# A helical minibinder against a VOC family protein

The target is a VOC family protein from a Chloroflexota bacterium. Its binding site is a largely hydrophobic stretch of beta strands, bordered by a short helix and by loops bearing acidic residues.

Target sequence: MSVRLSIVPIQVSDQQAALHWYTEKLGMEKIMDDPMGPELRWITVKLPEDEVQFVLANFGAFDPDGAQPGSTSGYVLWSDDIQATYEEWSAKGVEFSEPPTQQMWGHQALFRDPDGNGWVLVQRPSGG

The starting binder has 63 residues in three helices: SAEKRLELILRIVRESLEGRIAQGGSEEVADRIRRFARLVVEQMKKDPNISFTDLMIIFFAQQ

Modelled complex:
């Protein structure tokens, strides 16, 4: 018996633009791409090493009281070498609001996608 | 407004079925839309405030 996190959303304005950004800049892979009509589509991406999928959700037009583009925050990514990740992603055009800086819990960087969704990048201390 | 959200979702379902013909869609897509519509009705009876994003997640997680 096991429980694992499977699917979480990223709130985006344009699914195709977001798909390109997450695959081209962050190296994610497209997993699902299922049409639901002319204006509704199920698109997911994941990091190559993870099972968790991120749905690129542009559903705010269909749910005005729901989550809106750019409102996603609080997701944390672990990197074994945050400086190398920062350099690679910065070279591809990822905008970091905070470059890698030392914290008590390890090194941390902050970046946003084009819609303003916030991400935290962390290199944990070795030997934990 | 749970009633407004349900009405909006059902309109999306109707438009998606009509758009299937315009896009040369398949019976597989039409069947998926119909199954989603049934899930929406059932889920919103239990939780009228469920988000559209959550409805889509619940539906596709059952693939």
């Amino acid at each position: 018996m096991s429980v694992r996190l499977s699917i979480v959303p990223i709130q985006v304005s344009d699914q195709q633009a977001a798909l390109h950004w997450y695959t081209e800049k962050l190296g994610m892979e497209k997993i699902m791409d299922d049409p639901m009509g002319p204006e509704l589509r199920w698109i997911t991406v994941k990091l190559p090493e993870d099972e968790v999928q991120f749905v690129l959700a542009n559903f705010g037009a269909f749910d005005p009281d729901g989550a809106q583009p750019g409102s996603t925050s609080g997701y944390v990514l672990w990197s074994d070498d945050i400086q190398a990740t920062y350099e690679e992603w910065s070279a591809k055009g990822v905008e970091f609001s905070e470059p890698p800086t030392q914290q008590m819990w390890g090194h941390q960087a902050l970046f946003r996608d084009p819609d303003g969704n916030g991400w935290v990048l962390v290199q944990r201390p070795s030997g934990g | 407004s749970a009633e407004k959200r349900l009405e909006l979702i059902l309109r999306i379902v109707r438009e998606s079925l009509e758009g299937r013909i315009a896009q040369g869609g398949s019976e597989e897509v039409a069947d998926r839309i119909r199954r989603f519509a049934r899930l929406v009705v059932e889920q919103m009876k239990k939780d009228p405030n469920i988000s559209f994003t959550d409805l889509m997640i619940i539906f596709f997680a059952q693939q």

All structures and binding outcomes here are computed predictions, and none comes from an experiment.

Binder helix 3 lays F52, T53, M56, I57 and F60 across the strands, around target W42. Helix 2 covers target P35 and M36, while helix 1 reaches target P38, F62 and D63. Changes always refer to the binder, and each candidate is built on and compared with the working design, the best so far.

## The target strand and loop from D34 to W42

I12K+S16Q is predicted to strengthen binding greatly. Binder K12 rests on target F62, as the isoleucine did. Where serine only grazed the loop, Q16 lies along target G37 to L40, reaches F62 and hydrogen-bonds to the backbone of E39 and L40. The longer amide is the likelier contributor, though the changes are not separated. Both enter the working design.

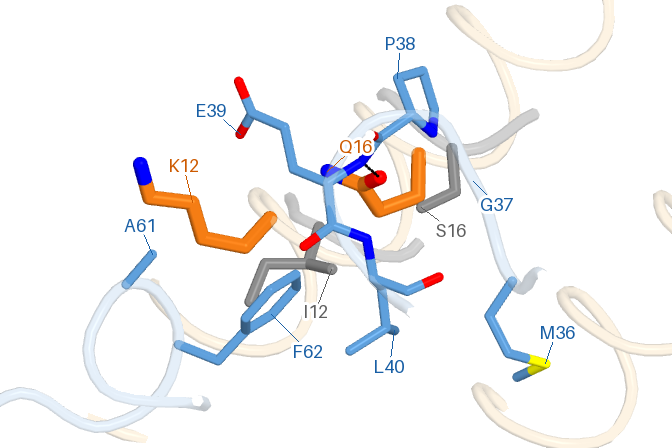
S16Q and I12K, with old side chains in gray and new ones in orange, beside target M36 to L40, A61 and F62 in blue. Here and below, any dashes link polar atoms that lie close in one sampled model; some don't hold up in repeat predictions, and the text doesn't count them.

R32E+F60M gives a predicted loss. Binder R32 donated a hydrogen bond to the backbone of target P35; glutamate cannot, and it brings a negative charge near target D34. Binder M60 keeps target W42 but gives up the ring's contacts with D34 and M36. Either change could be responsible.

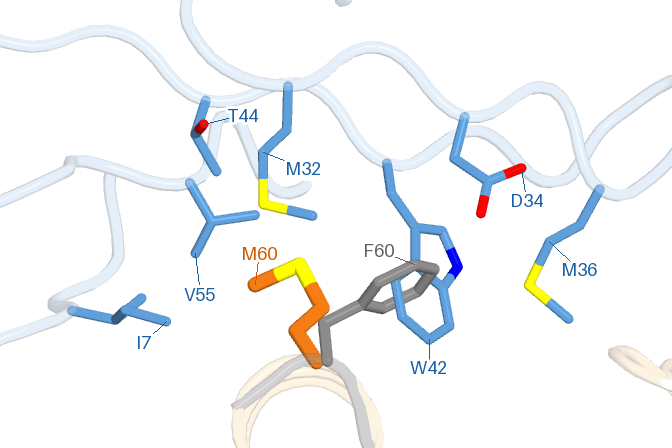
F60M with target M32, D34, M36 and W42.

Q16R+F60N is predicted to weaken binding sharply. Arginine still bonds to the backbone of target E39, but no longer to that of L40, and the small, polar asparagine touches only target W42. Both the loop and the strands seem less well covered.

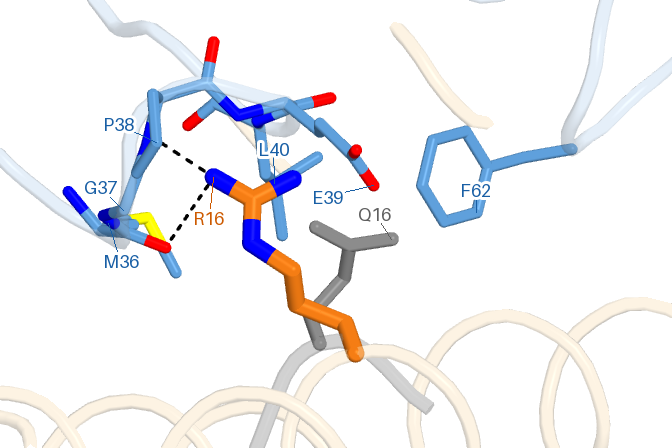
Q16R beside target M36 to L40 and F62.

With R32N+F60M, the predicted loss is large. The binder cannot be placed reliably, so its contacts are unknown. F60M did less harm alongside glutamate, which suggests that asparagine suits binder position 32 even less in this pairing.

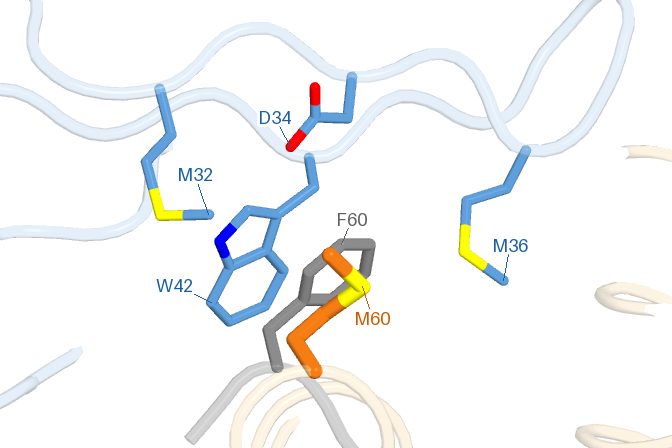
F60M and the target residues M32, D34, M36 and W42.

## The hydrophobic floor and its rim

L8I+F36Y brings a large predicted loss. The new side chains keep their respective partners, target P64 and M36, and salt bridges appear elsewhere, but binder V13 leaves target F62 and binder F59 leaves target M36. These shifts hardly account for the size of the effect.

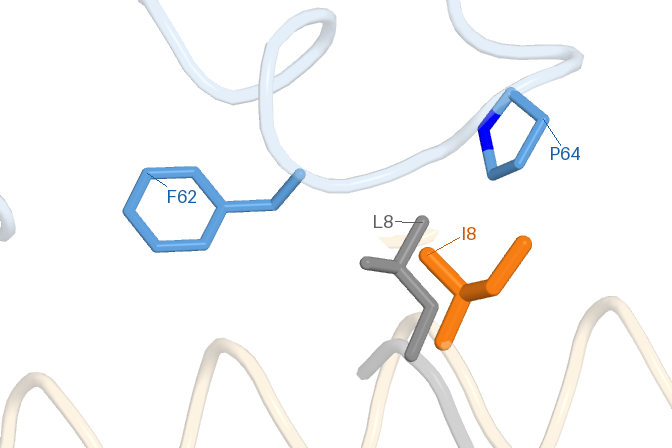
L8I next to target F62 and P64.

K12Y+I57W is predicted to weaken binding greatly, and no dependable model of the complex emerges. Binder I57 sat among target I7, W42 and V55. Tryptophan may be too bulky there, although the tyrosine could also contribute.

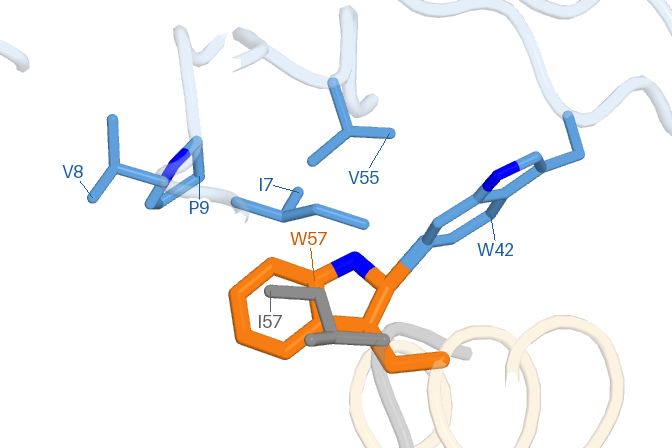
I57W among target I7, P9, W42 and V55.

Q16S+A61S comes out as a predicted loss. Binder position 61 only brushes target I7 with either side chain, whereas the return to serine at 16 removes the hydrogen bonds to target E39 and L40. This supports the inference that glutamine's reach matters.

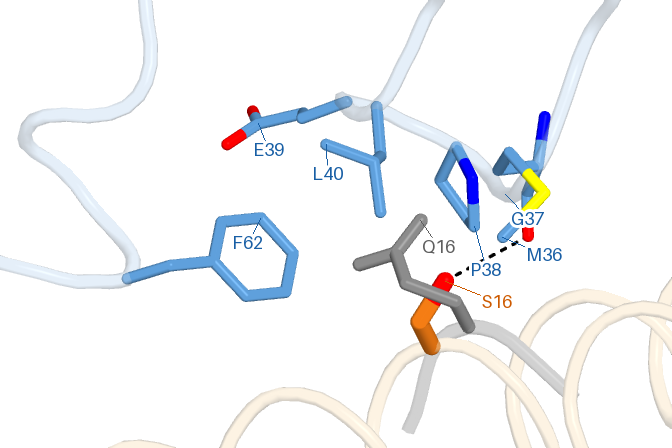
Q16S alongside target M36 to L40 and F62.

R32K+T53W is predicted to weaken binding. Lysine exchanges the backbone bond to target P35 for a salt bridge with D34. Tryptophan keeps target P9 and F59 and spreads onto I7, V8 and V55, while binder I57 loses target I7 and V55. The big ring appears to take over surface that its neighbour already covered.

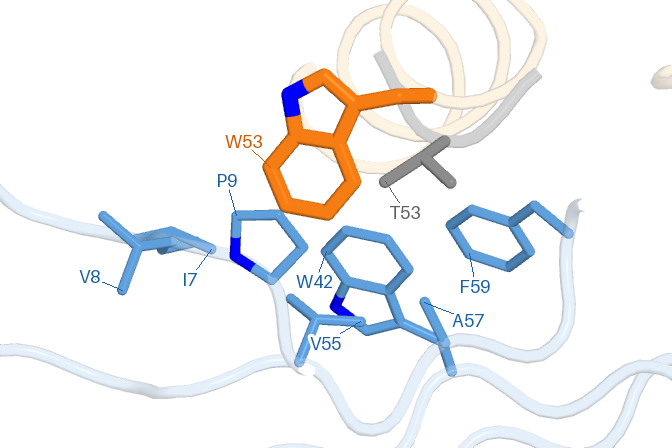
T53W with target I7, V8, P9, V55 and F59.

For R32Y+F52G, a large loss is predicted, with no trustworthy placement of the binder. Binder F52 lay against target L40, F59, F62 and D63. Glycine has no side chain to fill that space and may also loosen helix 3, though the tyrosine's share is unknown.

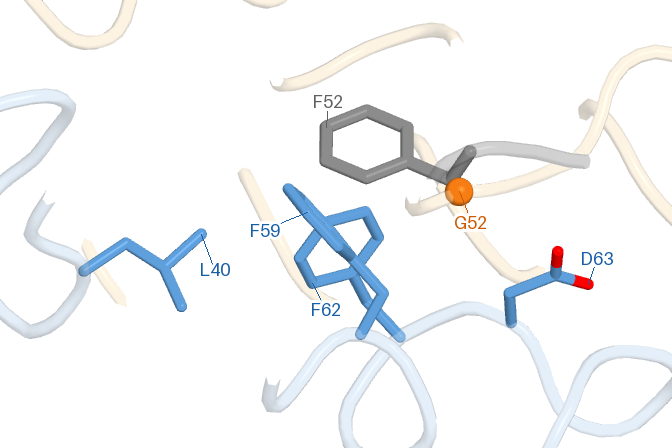
F52G amid target L40, F59, F62 and D63.

## Around target M36 and the flanking loops

V13W+I33K is predicted to weaken binding substantially. Binder position 13 switches from target F62 to M36 and L40. Unlike isoleucine, K33 makes no lasting contact with target M36, and binder R32 trades target P35 and M36 for a salt bridge to D34. Added bulk and charge probably disturb the nonpolar cover around that methionine.

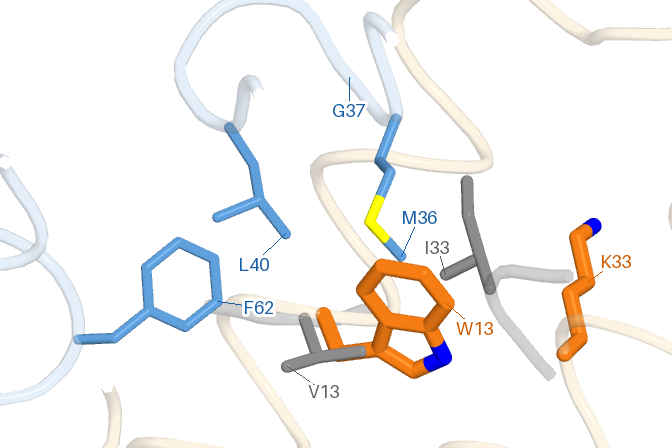
V13W and I33K near target M36, G37, L40 and F62.

Q23T+S51F yields a predicted loss. Threonine drops a faint contact with target P38. Binder position 51, in the loop before helix 3, goes from skimming target D63 to resting on D65, and binder T53 loses target P9. An acidic rim plausibly offers a phenyl ring little in return.

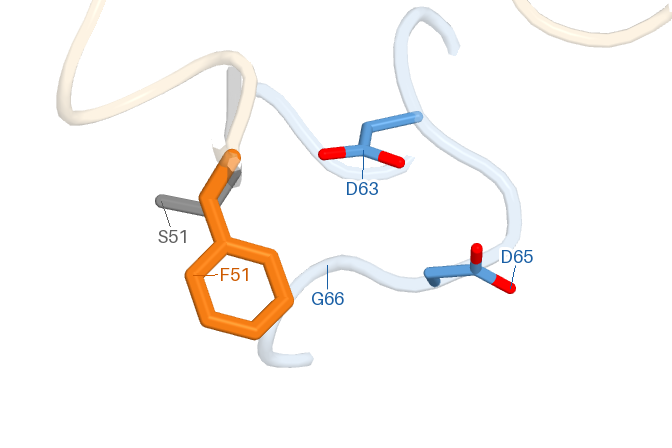
S51F by target D63, D65 and G66.

R20H+R32H produces a large predicted gain. Binder H20, like the arginine before it, only skims the loop around target P38, and H32 loses the bond to target P35 and scarcely reaches M36. Elsewhere, binder Q23 settles on target P38 and binder F60 extends to target M32, while binder V13 leaves target F62. The contacts do not really explain so large a gain. Both histidines pass into the working design.

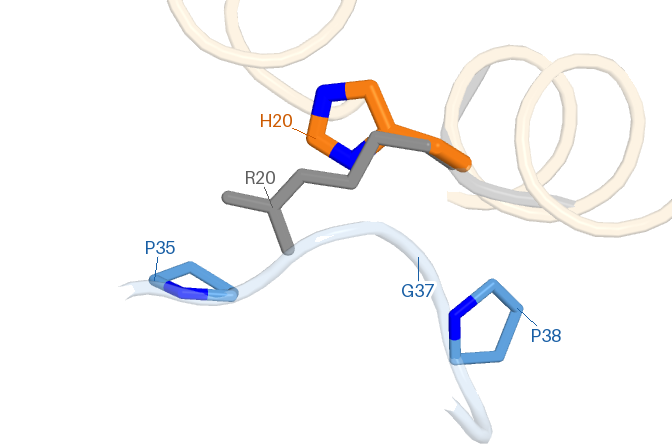
R20H near target P35, G37 and P38.

## The aromatic contacts of binder helix 3

Q16M+F60L is predicted to weaken binding severely, leaving the binder's position uncertain. Methionine lacks the amide suited to bonding with the target loop, and leucine probably cannot span target M32, D34, M36 and W42 as the ring did.

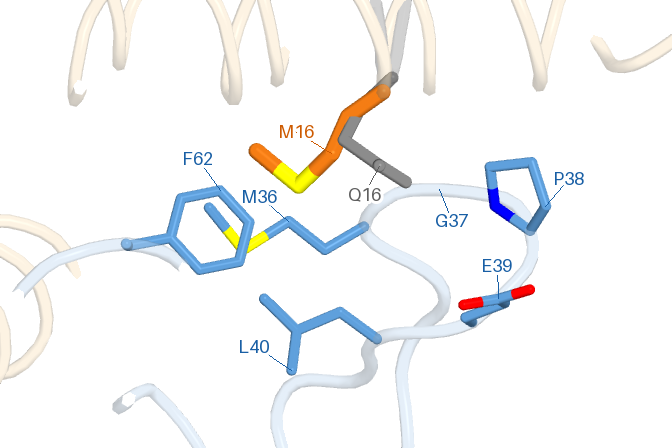
Q16M with target M36 to L40 and F62.

F52Y+F60W leads to a large predicted loss. Both larger rings keep the same target partners, but binder Q16 loses its packing and backbone bond with target L40 while adding a bond to E39. The extra bulk may shift the binder slightly, which is at best a partial explanation.

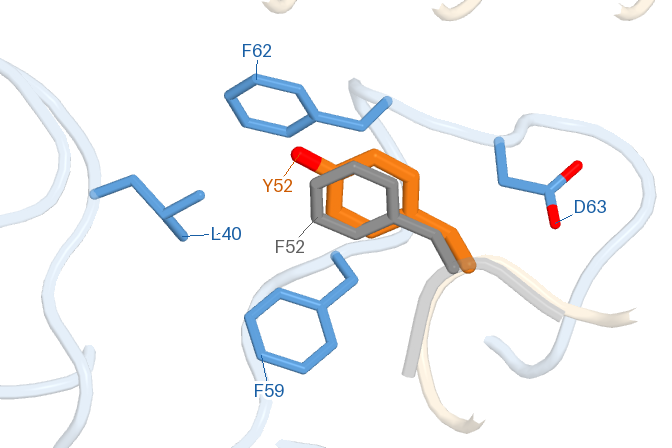
F52Y beside target L40, F59, F62 and D63.

Under Q23F+F52G, binding is predicted to weaken greatly, and no reliable arrangement is found. Binder Q23 had rested on target P38, and binder F52 on the patch around target F59. F52G has now fared badly with different partners, which implicates the missing ring without isolating it.

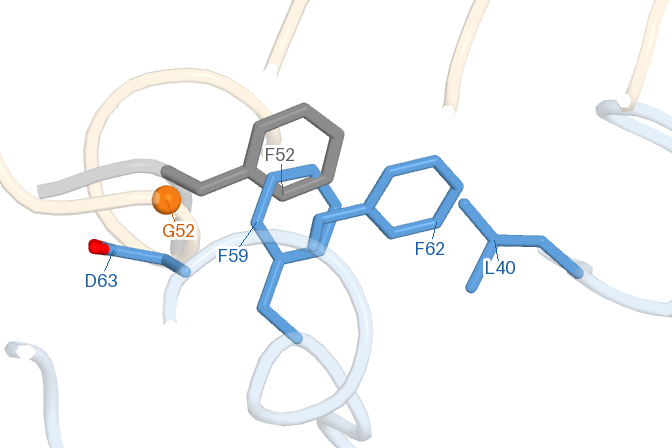
F52G and the surrounding target L40, F59, F62 and D63.

T53V+F60P carries a large predicted loss, with no credible complex to inspect. Valine is close in size to the threonine that touched target P9. Proline both removes the ring over target W42 and tends to break helices, making it the likelier cause.

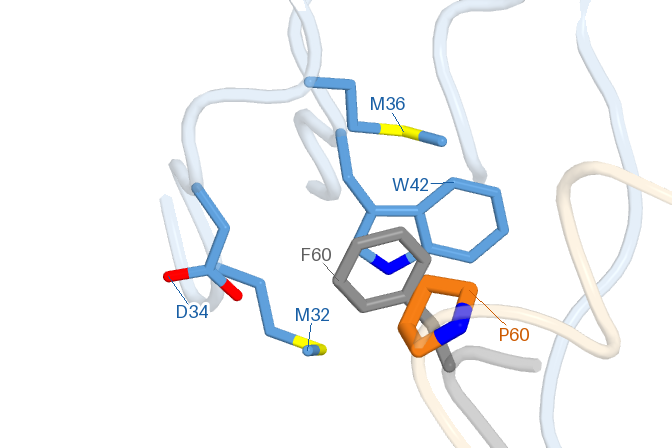
F60P opposite target M32, D34, M36 and W42.

## The edge at target F62 and P64

L8F+H32R is predicted to strengthen binding. Leucine touched only target P64, whereas F8 also meets F62, a plausible pairing of aromatic rings. Binder R32 recovers its backbone bond to target P35 and its packing on M36. Binder M56 also gains target M36, and binder I57 gains target P9. Either change may help, and the working design takes both.

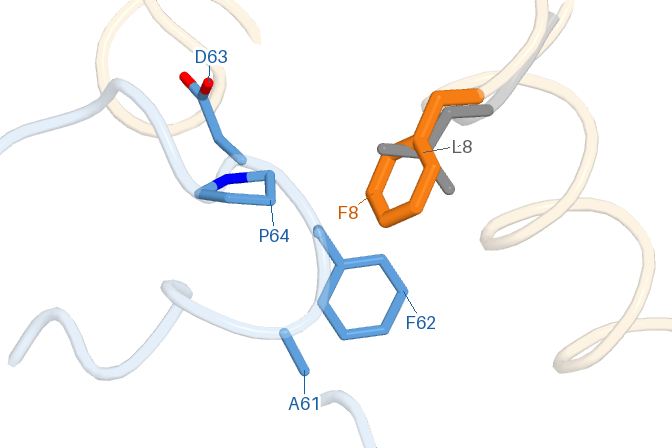
L8F with target A61, F62, D63 and P64.

## What this target wants from a binder

The best design overall carries L8F+I12K+S16Q+R20H, with position 32 back at its starting arginine. It shows a large predicted gain over the start, and its interface is modelled with confidence.

Final sequence: SAEKRLEFILRKVREQLEGHIAQGGSEEVADRIRRFARLVVEQMKKDPNISFTDLMIIFFAQQ

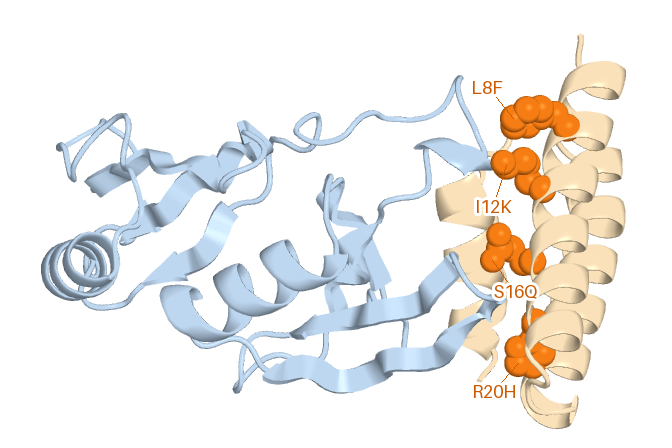
The whole final complex, with the target in pale blue, the binder in pale orange and side chains that differ from the start as orange spheres.

The predictions favor a closely fitted, mostly hydrophobic face on binder helix 3. Phenylalanine at 52 covers target L40, F59 and F62, and phenylalanine at 60 covers target M32, M36 and W42. Between them, the moderately sized binder T53, M56 and I57 fill the floor. On helix 2, the nonpolar I33 and F36 enclose target M36. Binder position 32 accommodates arginine or, at least alongside H20, histidine, so its bond to target P35 looks dispensable.

On helix 1, they favor glutamine at 16, long enough to hydrogen-bond to the backbone of target E39 and L40, with binder F8 and K12 against target F62. Histidine at 20 belongs to the preferred combination, though its role is unclear.

They disfavor candidates that shrink or enlarge the rings at binder positions 52 and 60, put glycine or proline in helix 3, crowd 13, 53 or 57 with tryptophan, or place lysine at 33. Extra salt bridges to the acidic rim do not rescue the candidates that form them. Because the changes all come in pairs, these preferences for individual positions remain inferences.